# Reshaping a nanobody interface, swap by swap

The target is a pyridoxamine 5'-phosphate oxidase N-terminal domain-containing protein from Solirubrobacter.

Target sequence: MTSLRDLADESFVSLTTFRRSGEGVPTTVWVTADPDGDGLVVMTIDGSGKVKRVRGNPRVTLRPCGRLGKVDDDAPTVEATARVGAFTDRIEQAFKDAYGAEYHVIRGVERLTSDKQRVALHLTAA

Starting nanobody, numbered sequentially along the chain: EVQLQASGGGLVQPGGSLRLSCAASGITYRINVMSWYRQAPGKQREVVATITNDGRTNYQDSVEGRFTISRDMAKNTVYLQMNSLKPEDTAVYFCNAANLEDYALNYWGQGTQVTVSS

Co-folded model of the target and the binder:
């Protein structure tokens, strides 16, 4: 049995968020252990589809995946609850520690190009 | 699969110009930004210029006014016109394709060497 926290070491996770209709929408995300709790944290931007869906329905599922979102047939499915929160310095440091140089590269493009605020999704066991 | 091929590097004198090209194949609708990065010897790789799907461009301060990023949507090709080149622009230049909302979706091309020297 795979717990939510077991996914903290995955490079990529397929995070499914749900439309009002109940339709699941998978997106590939980075994850790391939540420095402020027992679960995981996902970084994203305010106004993204996944953030809008979480605000309407906090129920999510997670499956380990590859960078392109490929999920193996036998990959576990973990149920969780998501809450939108601020992208704090502690959370940023956690992602720097987990993703190293790739974090700085992606952040560079974002800072130069985007005017949207980063937010965090805090994931806890359902 | 997204593939990026950067070309156009070379040796040039200070004050000279080069035009880099980055041909992309396999681009998906989820890619919404293309970028040029550079890495000088002993330095971290740094973003130089970006262009979004809607054509908005942004530049690192040190190159603004000298470099121009552009693209040909029909050819899926991004360009970096580099004018008024200085020795400090010497680096390997890389192109990158990414999704600004989905950090896992980013792809790199092979680098092309730019050398600015007398």
């Amino acid at each position: 049995m795979t717990s939510l926290r077991d996914l903290a070491d995955e490079s990529f996770v397929s995070l499914t968020t749900f439309r009002r209709s109940g339709e699941g929408v998978p997106t590939t995300v980075w994850v790391t252990a939540d420095p402020d709790g027992d679960g995981l944290v996902v970084m994203t931007i305010d106004g993204s589809g996944k953030v809008k869906r979480v605000r309407g329905n906090p129920r999510v599922t997670l499956r380990p995946c590859g960078r392109l979102g490929k999920v193996d047939d036998d990959a576990p499915t973990v149920e969780a609850t998501a809450r939108v929160g601020a992208f704090t310095d502690r959370i940023e440091q956690a992602f720097k520690d987990a993703y190293g140089a790739e974090y700085h590269v992606i952040r560079g493009v974002e800072r130069l190009t985007s005017d949207k605020q980063r937010v965090a999704l805090h994931l806890t066991a359902a | 699969e997204v593939q990026l091929q950067a070309s156009g590097g070379g040796l040039v004198q200070p004050g000279g110009s080069l035009r880099l090209s980055c041909a992309a194949s396999g681009i998906t609708y989820r890619i919404n930004v293309m970028s040029w990065y550079r890495q000088a010897p002993g330095k971290q790789r740094e973003v130089v210029a970006t262009i979004t799907n809607d054509g908005r461009t942004n530049y690192q301060d040190s190159v603004e006014g000298r470099f121009t990023i552009s693209r040909d949507m029909a050819k899926n090709t991004v360009y970096l016109q580099m004018n008024s080149l200085k020795p400090e622009d010497t680096a390997v230049y890389f192109c990158n394709a990414a999704n600004l909302e989905d950090y896992a979706l980013n792809y790199w091309g092979q680098g092309t060497q730019v050398t600015v020297s007398s």

Every structure and binding outcome here is a computer prediction, not a measurement.

## The binder's CDR3 and CDR2 loops

Problem: In round 1, what comes of swapping the binder's threonine 50 to glutamate and tyrosine 103 to phenylalanine?

Solution: Predicted affinity falls sharply, and no reliable pose emerges. The swaps remove the hydroxyls of binder Thr50, which hydrogen-bonds to target Thr113, and binder Tyr103, which bonds to target Glu110 and Arg118. Either could be responsible.

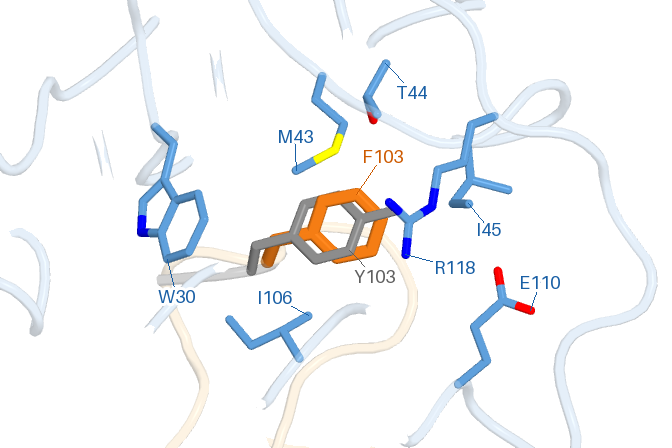
Tyrosine 103 (gray) to phenylalanine (orange), with target residues including Trp30, Glu110 and Arg118 in blue. Only one of the repeated predictions is pictured each time, with dashes for its possible hydrogen bonds; some don't hold up in repeat predictions, and the text doesn't count them.

Problem: Round 2 tries tyrosine 59 to isoleucine, aspartate 102 to methionine and alanine 104 to glutamine. What happens?

Solution: The modelled interaction gets weaker, with no dependable pose. Binder Ala104 normally nestles against target Phe12 and Thr28, where glutamine may be too long, though its effect is not isolated.

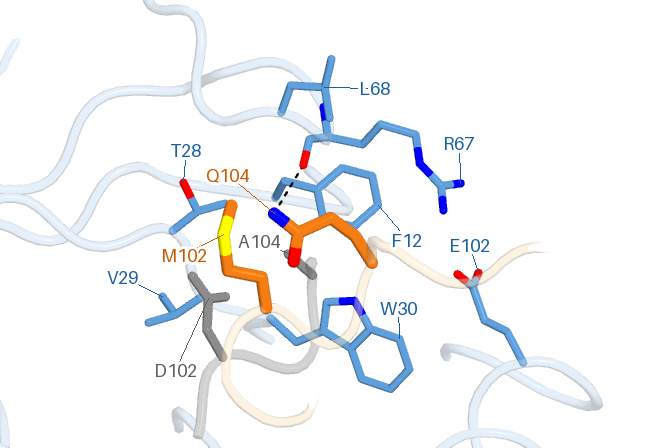
Alanine 104 to glutamine and aspartate 102 to methionine, near target Phe12, Thr28 and Val29.

Problem: How does round 3 fare with asparagine 58 to isoleucine, asparagine 99 to arginine and alanine 104 to proline?

Solution: The set is predicted to be very damaging. Beforehand, binder Asn58 touches target Leu112, binder Ala104 bonds through its backbone to target Arg67, and binder Asn99 has no regular partner. The variant cannot be placed reliably, leaving the cause unclear.

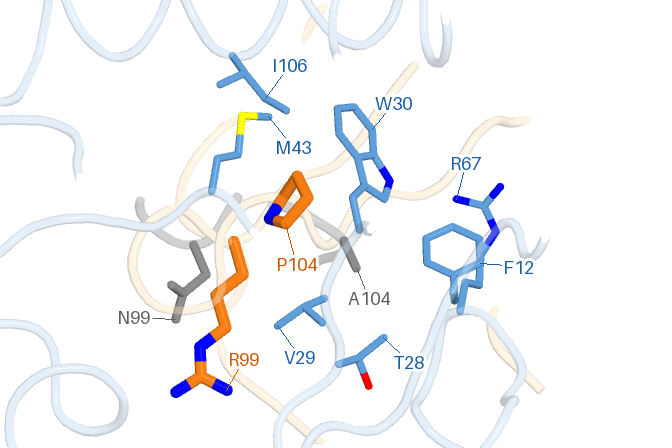
Alanine 104 to proline and asparagine 99 to arginine, with target Phe12, Trp30 and Arg67.

Problem: What does glutamate 101 to tryptophan do alone in round 4?

Solution: Predicted affinity falls. The binder's tryptophan keeps glutamate's contacts with target Ile45 and Ser48, reaches target Gly47 and Lys116, and adds backbone hydrogen bonds to target Thr44 and Lys50. These gains do not explain the decline.

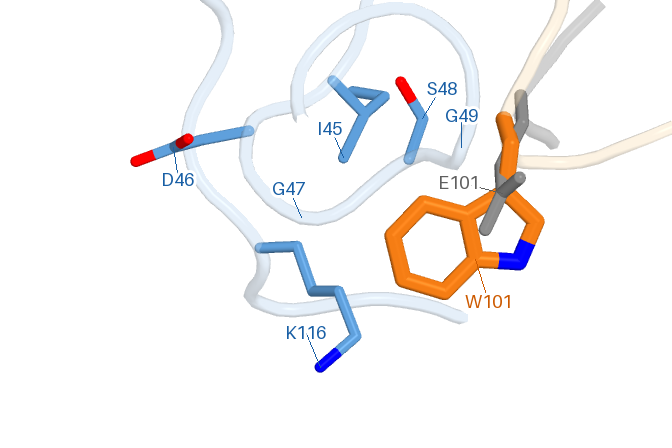
Glutamate 101 to tryptophan, beside target Ile45, Ser48 and Lys116.

Problem: Round 5 combines tyrosine 103 to proline, asparagine 106 to valine and tyrosine 107 to glycine. What follows?

Solution: Predicted affinity rises, and this replaces the start as the running best. Binder Pro103 gives up tyrosine's hydrogen bonds but still meets the target's nonpolar Trp30, Met43 and Ile106. Binder Val106 trades a bond to target Glu102 for a backbone bond to target Arg67, while binder Gly107 leaves target Leu68. Proline may help set the loop's shape, but the swaps share the credit.

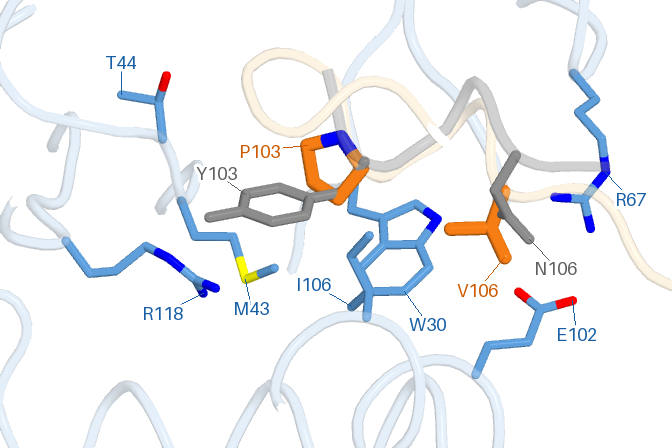
Tyrosine 103 to proline and asparagine 106 to valine, among target Trp30, Met43, Arg67 and Ile106.

Problem: Where do aspartate 54 to serine and alanine 104 to proline lead in round 6?

Solution: They are predicted to be tolerated, with no real gain, so the running best stays. Binder position 54 has no steady contact either way. Binder Pro104 rests on target Trp30 and Ile106 but loses alanine's contacts with target Phe12, Thr28, Val29 and Arg67, perhaps an even trade.

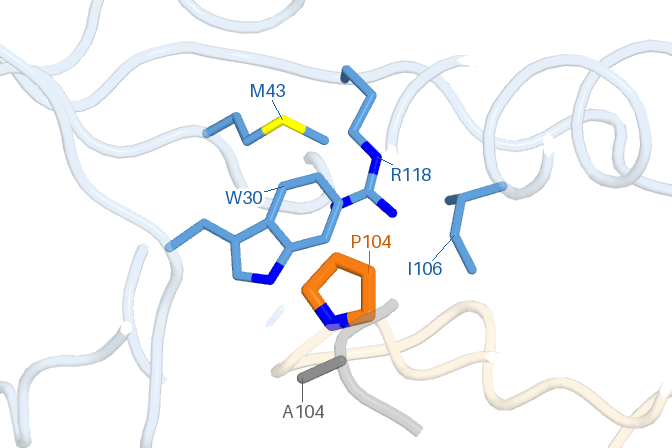
Alanine 104 to proline near target Trp30 and Ile106, with the old binder laid onto the new pose.

## The target helix and the Arg67 loop

Problem: What is the effect in round 7 of valine 33 to alanine, asparagine 96 to leucine and leucine 100 to glutamate?

Solution: The modelled interaction gets much weaker. Binder Ala33 no longer reaches target Val109, and binder Glu100 bonds to target Thr113 but loses target Glu110. Binder position 96 still touches target Val105. Lost nonpolar cover and repulsion between glutamates are both plausible causes.

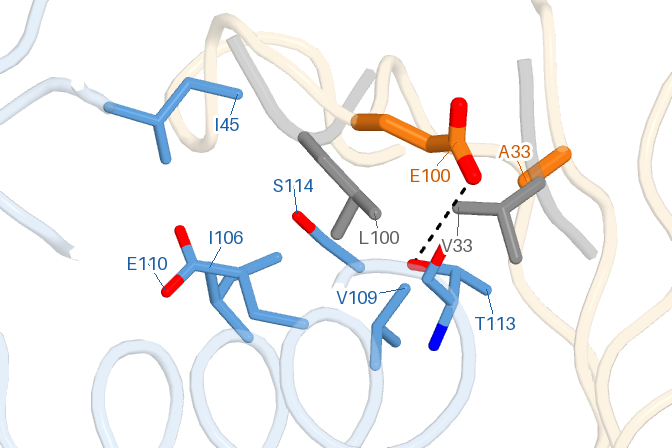
Leucine 100 to glutamate and valine 33 to alanine, by target Val109, Glu110 and Thr113.

Problem: What about threonine 50 to phenylalanine, alone in round 8?

Solution: This is predicted to be very harmful, and no trustworthy pose results. Binder Thr50 fits against target Val109 and Leu112 and bonds to target Thr113. Phenylalanine cannot supply that hydroxyl and probably crowds the helix.

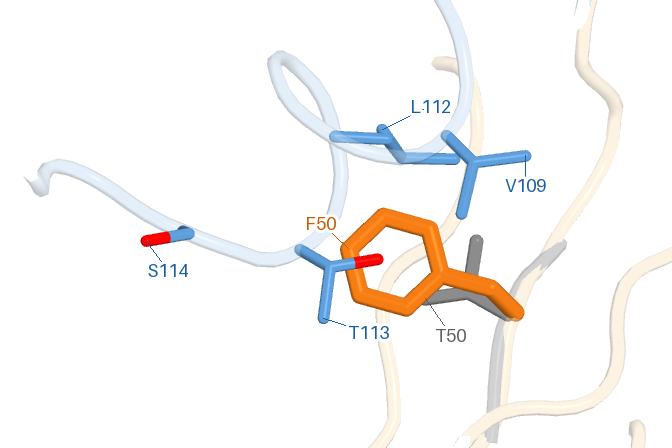
Threonine 50 to phenylalanine, laid onto the earlier pose beside target Val109, Leu112 and Thr113.

Problem: Round 9 changes valine 106 to serine. How does that go?

Solution: The modelled interaction gets stronger, giving a new running best. Binder Ser106 keeps the backbone bond to target Arg67 and withdraws from target Ile106, which binder Trp108 now touches. Binder Val2 also reaches target Leu68. The smaller side chain may let its neighbors settle closer.

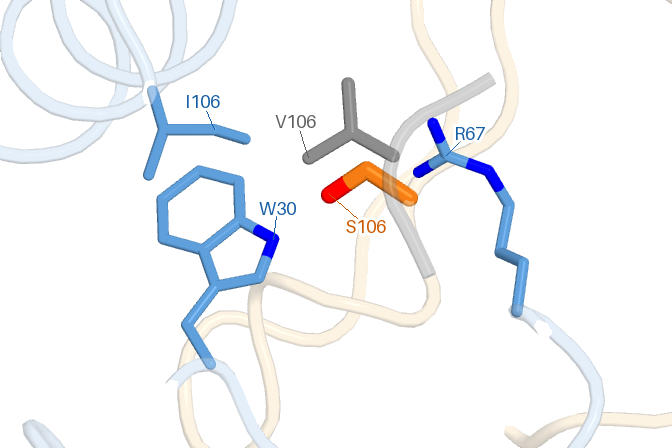
Valine 106 to serine, near target Trp30, Arg67 and Ile106.

Problem: What happens when round 10 pairs tyrosine 29 to leucine with threonine 50 to phenylalanine?

Solution: Predicted affinity falls steeply. Binder Leu29 loses target Leu68, and binder Phe50 spreads along the helix without bonding to target Thr113. The pose shifts, costing the binder's Arg45 and Val47 helix contacts, which again suggests crowding.

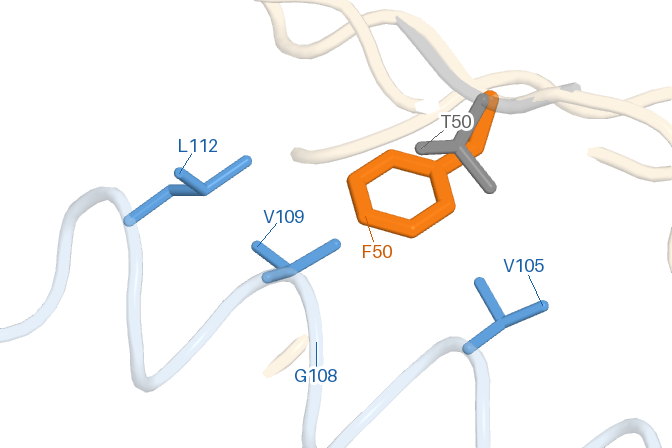
Threonine 50 to phenylalanine by target Val105, Val109 and Leu112, with the old binder laid onto the new pose.

Problem: Round 11 reverts glycine 107 to tyrosine. What is the result?

Solution: The reversal is predicted to be highly damaging. Binder Tyr107 regains target Leu68, but the binder's Val2 and Tyr29 both lose it. Glycine probably helps by leaving them room.

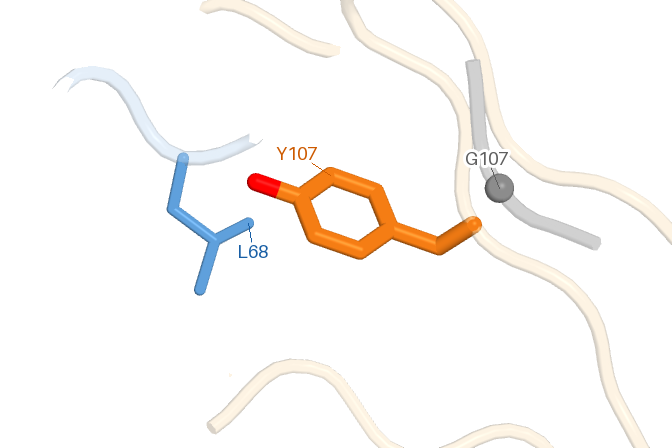
Glycine 107 to tyrosine, beside target Leu68.

## CDR3 and the target's Thr28 strand

Problem: How do serine 35 to isoleucine, aspartate 102 to asparagine and leucine 105 to glutamine fare in round 12?

Solution: Predicted affinity holds about level, and the swaps are not kept. Binder Ile35 meets target Val109 more fully, while binder Gln105 loses target Leu68. Binder Asn102 exchanges a salt bridge with target Lys50 for a bond to target Thr28's backbone. Gains and losses may cancel.

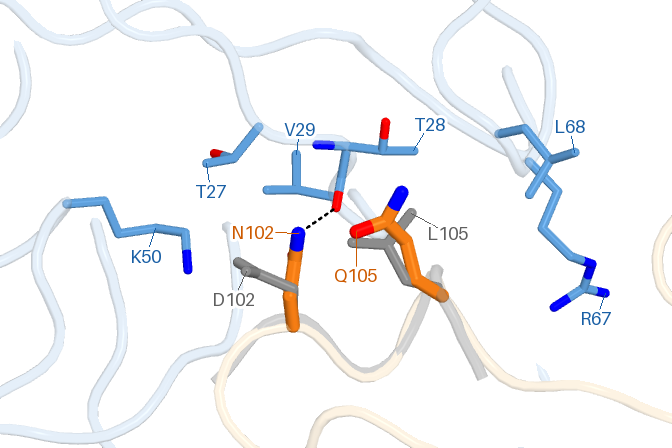
Leucine 105 to glutamine and aspartate 102 to asparagine, with target Thr28, Lys50 and Leu68.

Problem: Round 13 brings arginine 30 to serine and alanine 104 to proline. What changes?

Solution: The pair is predicted to be advantageous and joins the running best. This time binder Pro104 retains alanine's contacts with target Phe12, Thr28, Val29, Trp30 and Arg67, while binder position 30 has no steady partner before or after. Proline may stiffen the loop, but contacts do not reveal which swap helps.

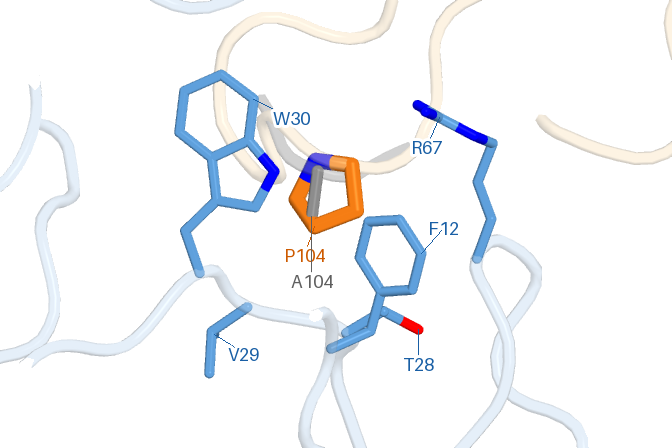
Alanine 104 to proline, among target Phe12, Thr28, Val29, Trp30 and Arg67.

Problem: What do glutamate 101 to tyrosine, proline 104 to tryptophan and serine 106 to glutamine do in round 14?

Solution: The modelled interaction gets far weaker. Binder Tyr101 moves from target Ser48 and Lys50 to target Thr44 and Ile45. Binder Trp104 loses target Val29, Trp30 and Arg67, and binder Gln106 leans on target Ile106. The combined bulk probably unseats the loop.

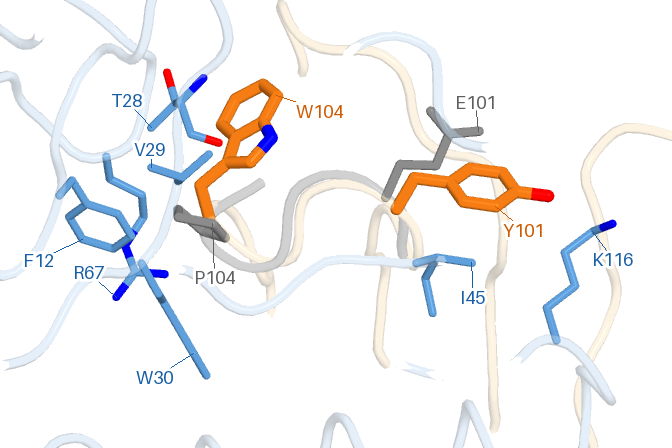
Proline 104 to tryptophan and glutamate 101 to tyrosine, near target Phe12, Thr28 and Ile45.

## Along the target helix from Glu102 to Thr113

Problem: What if round 15 returns serine 106 to valine?

Solution: Predicted affinity falls a long way. The binder's serine only grazes target Arg67 and Ile106, whereas valine presses on target Glu102 and Ile106. Meanwhile binder Glu101 loses target Ser48 and Lys50, and binder Pro103 loses target Trp30. The local gain seems to disturb the wider loop.

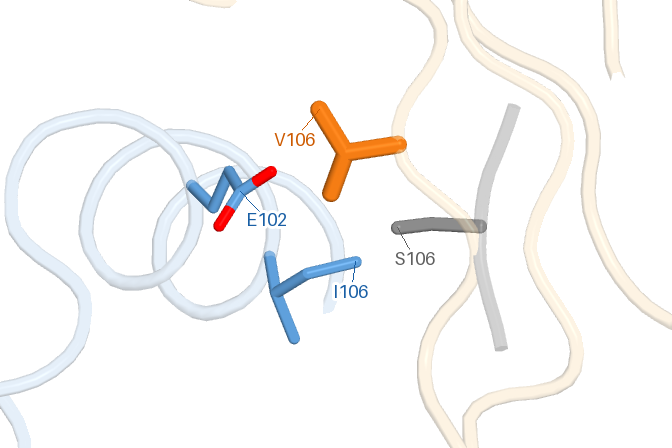
Serine 106 to valine by target Glu102 and Ile106, with the old binder laid onto the new pose.

Problem: Round 16 couples aspartate 54 to serine with serine 106 to valine. What results?

Solution: Together they are predicted to be very harmful. The binder's Glu101 and Pro103 lose the same contacts as before, and its position 54 still lacks a partner, so valine is the likely cause.

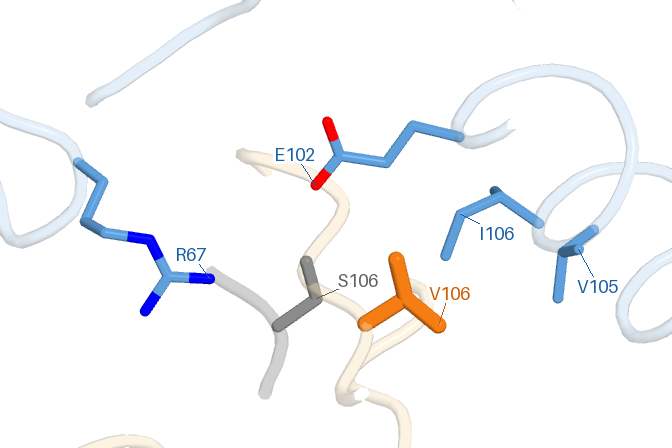
Serine 106 to valine, near target Arg67, Glu102 and Ile106.

Problem: How do threonine 50 to alanine and tyrosine 59 to aspartate play out in round 17?

Solution: The modelled interaction gets much weaker. Binder Ala50 merely brushes the helix and loses the bond to target Thr113, while binder position 59 still just skims target Leu112. Binder Pro104 also loses target Val29 and Arg67. The missing threonine is a plausible cause, though not an isolated one.

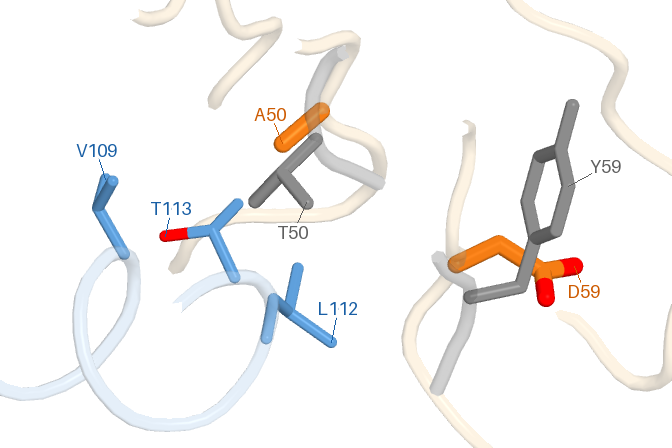
Threonine 50 to alanine and tyrosine 59 to aspartate, beside target Val109, Leu112 and Thr113.

## The interface as a whole

The overall best comes from round 13, with predicted affinity far above the start. It carries arginine 30 to serine, tyrosine 103 to proline, alanine 104 to proline, asparagine 106 to serine and tyrosine 107 to glycine.

Final nanobody: EVQLQASGGGLVQPGGSLRLSCAASGITYSINVMSWYRQAPGKQREVVATITNDGRTNYQDSVEGRFTISRDMAKNTVYLQMNSLKPEDTAVYFCNAANLEDPPLSGWGQGTQVTVSS

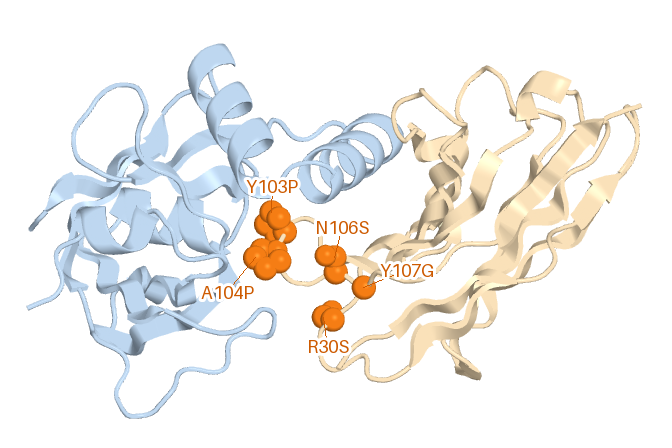
The final complex, with the target pale blue, the binder pale orange and side chains changed from the start as orange spheres.

The predictions favor a binder that covers the target's helical Val105, Val109 and Leu112 with largely nonpolar side chains, here its Val33, Tyr37, Val47, Leu100 and Trp108. At binder position 50 they favor threonine, compact and able to bond to target Thr113. Every design with glutamate, phenylalanine or alanine there has far lower predicted affinity.

In CDR3, the favored design lays Pro103 and Pro104 on the target's patch of Phe12, Trp30 and Met43, and keeps the binder's acidic Glu101 and Asp102 near target Lys50. The clearest preferences are for small residues at the loop's end: serine over valine at binder position 106, and glycine over tyrosine at 107. The predictions argue against extra bulk there, at binder position 101 and probably at 104, even when a larger side chain makes new contacts of its own.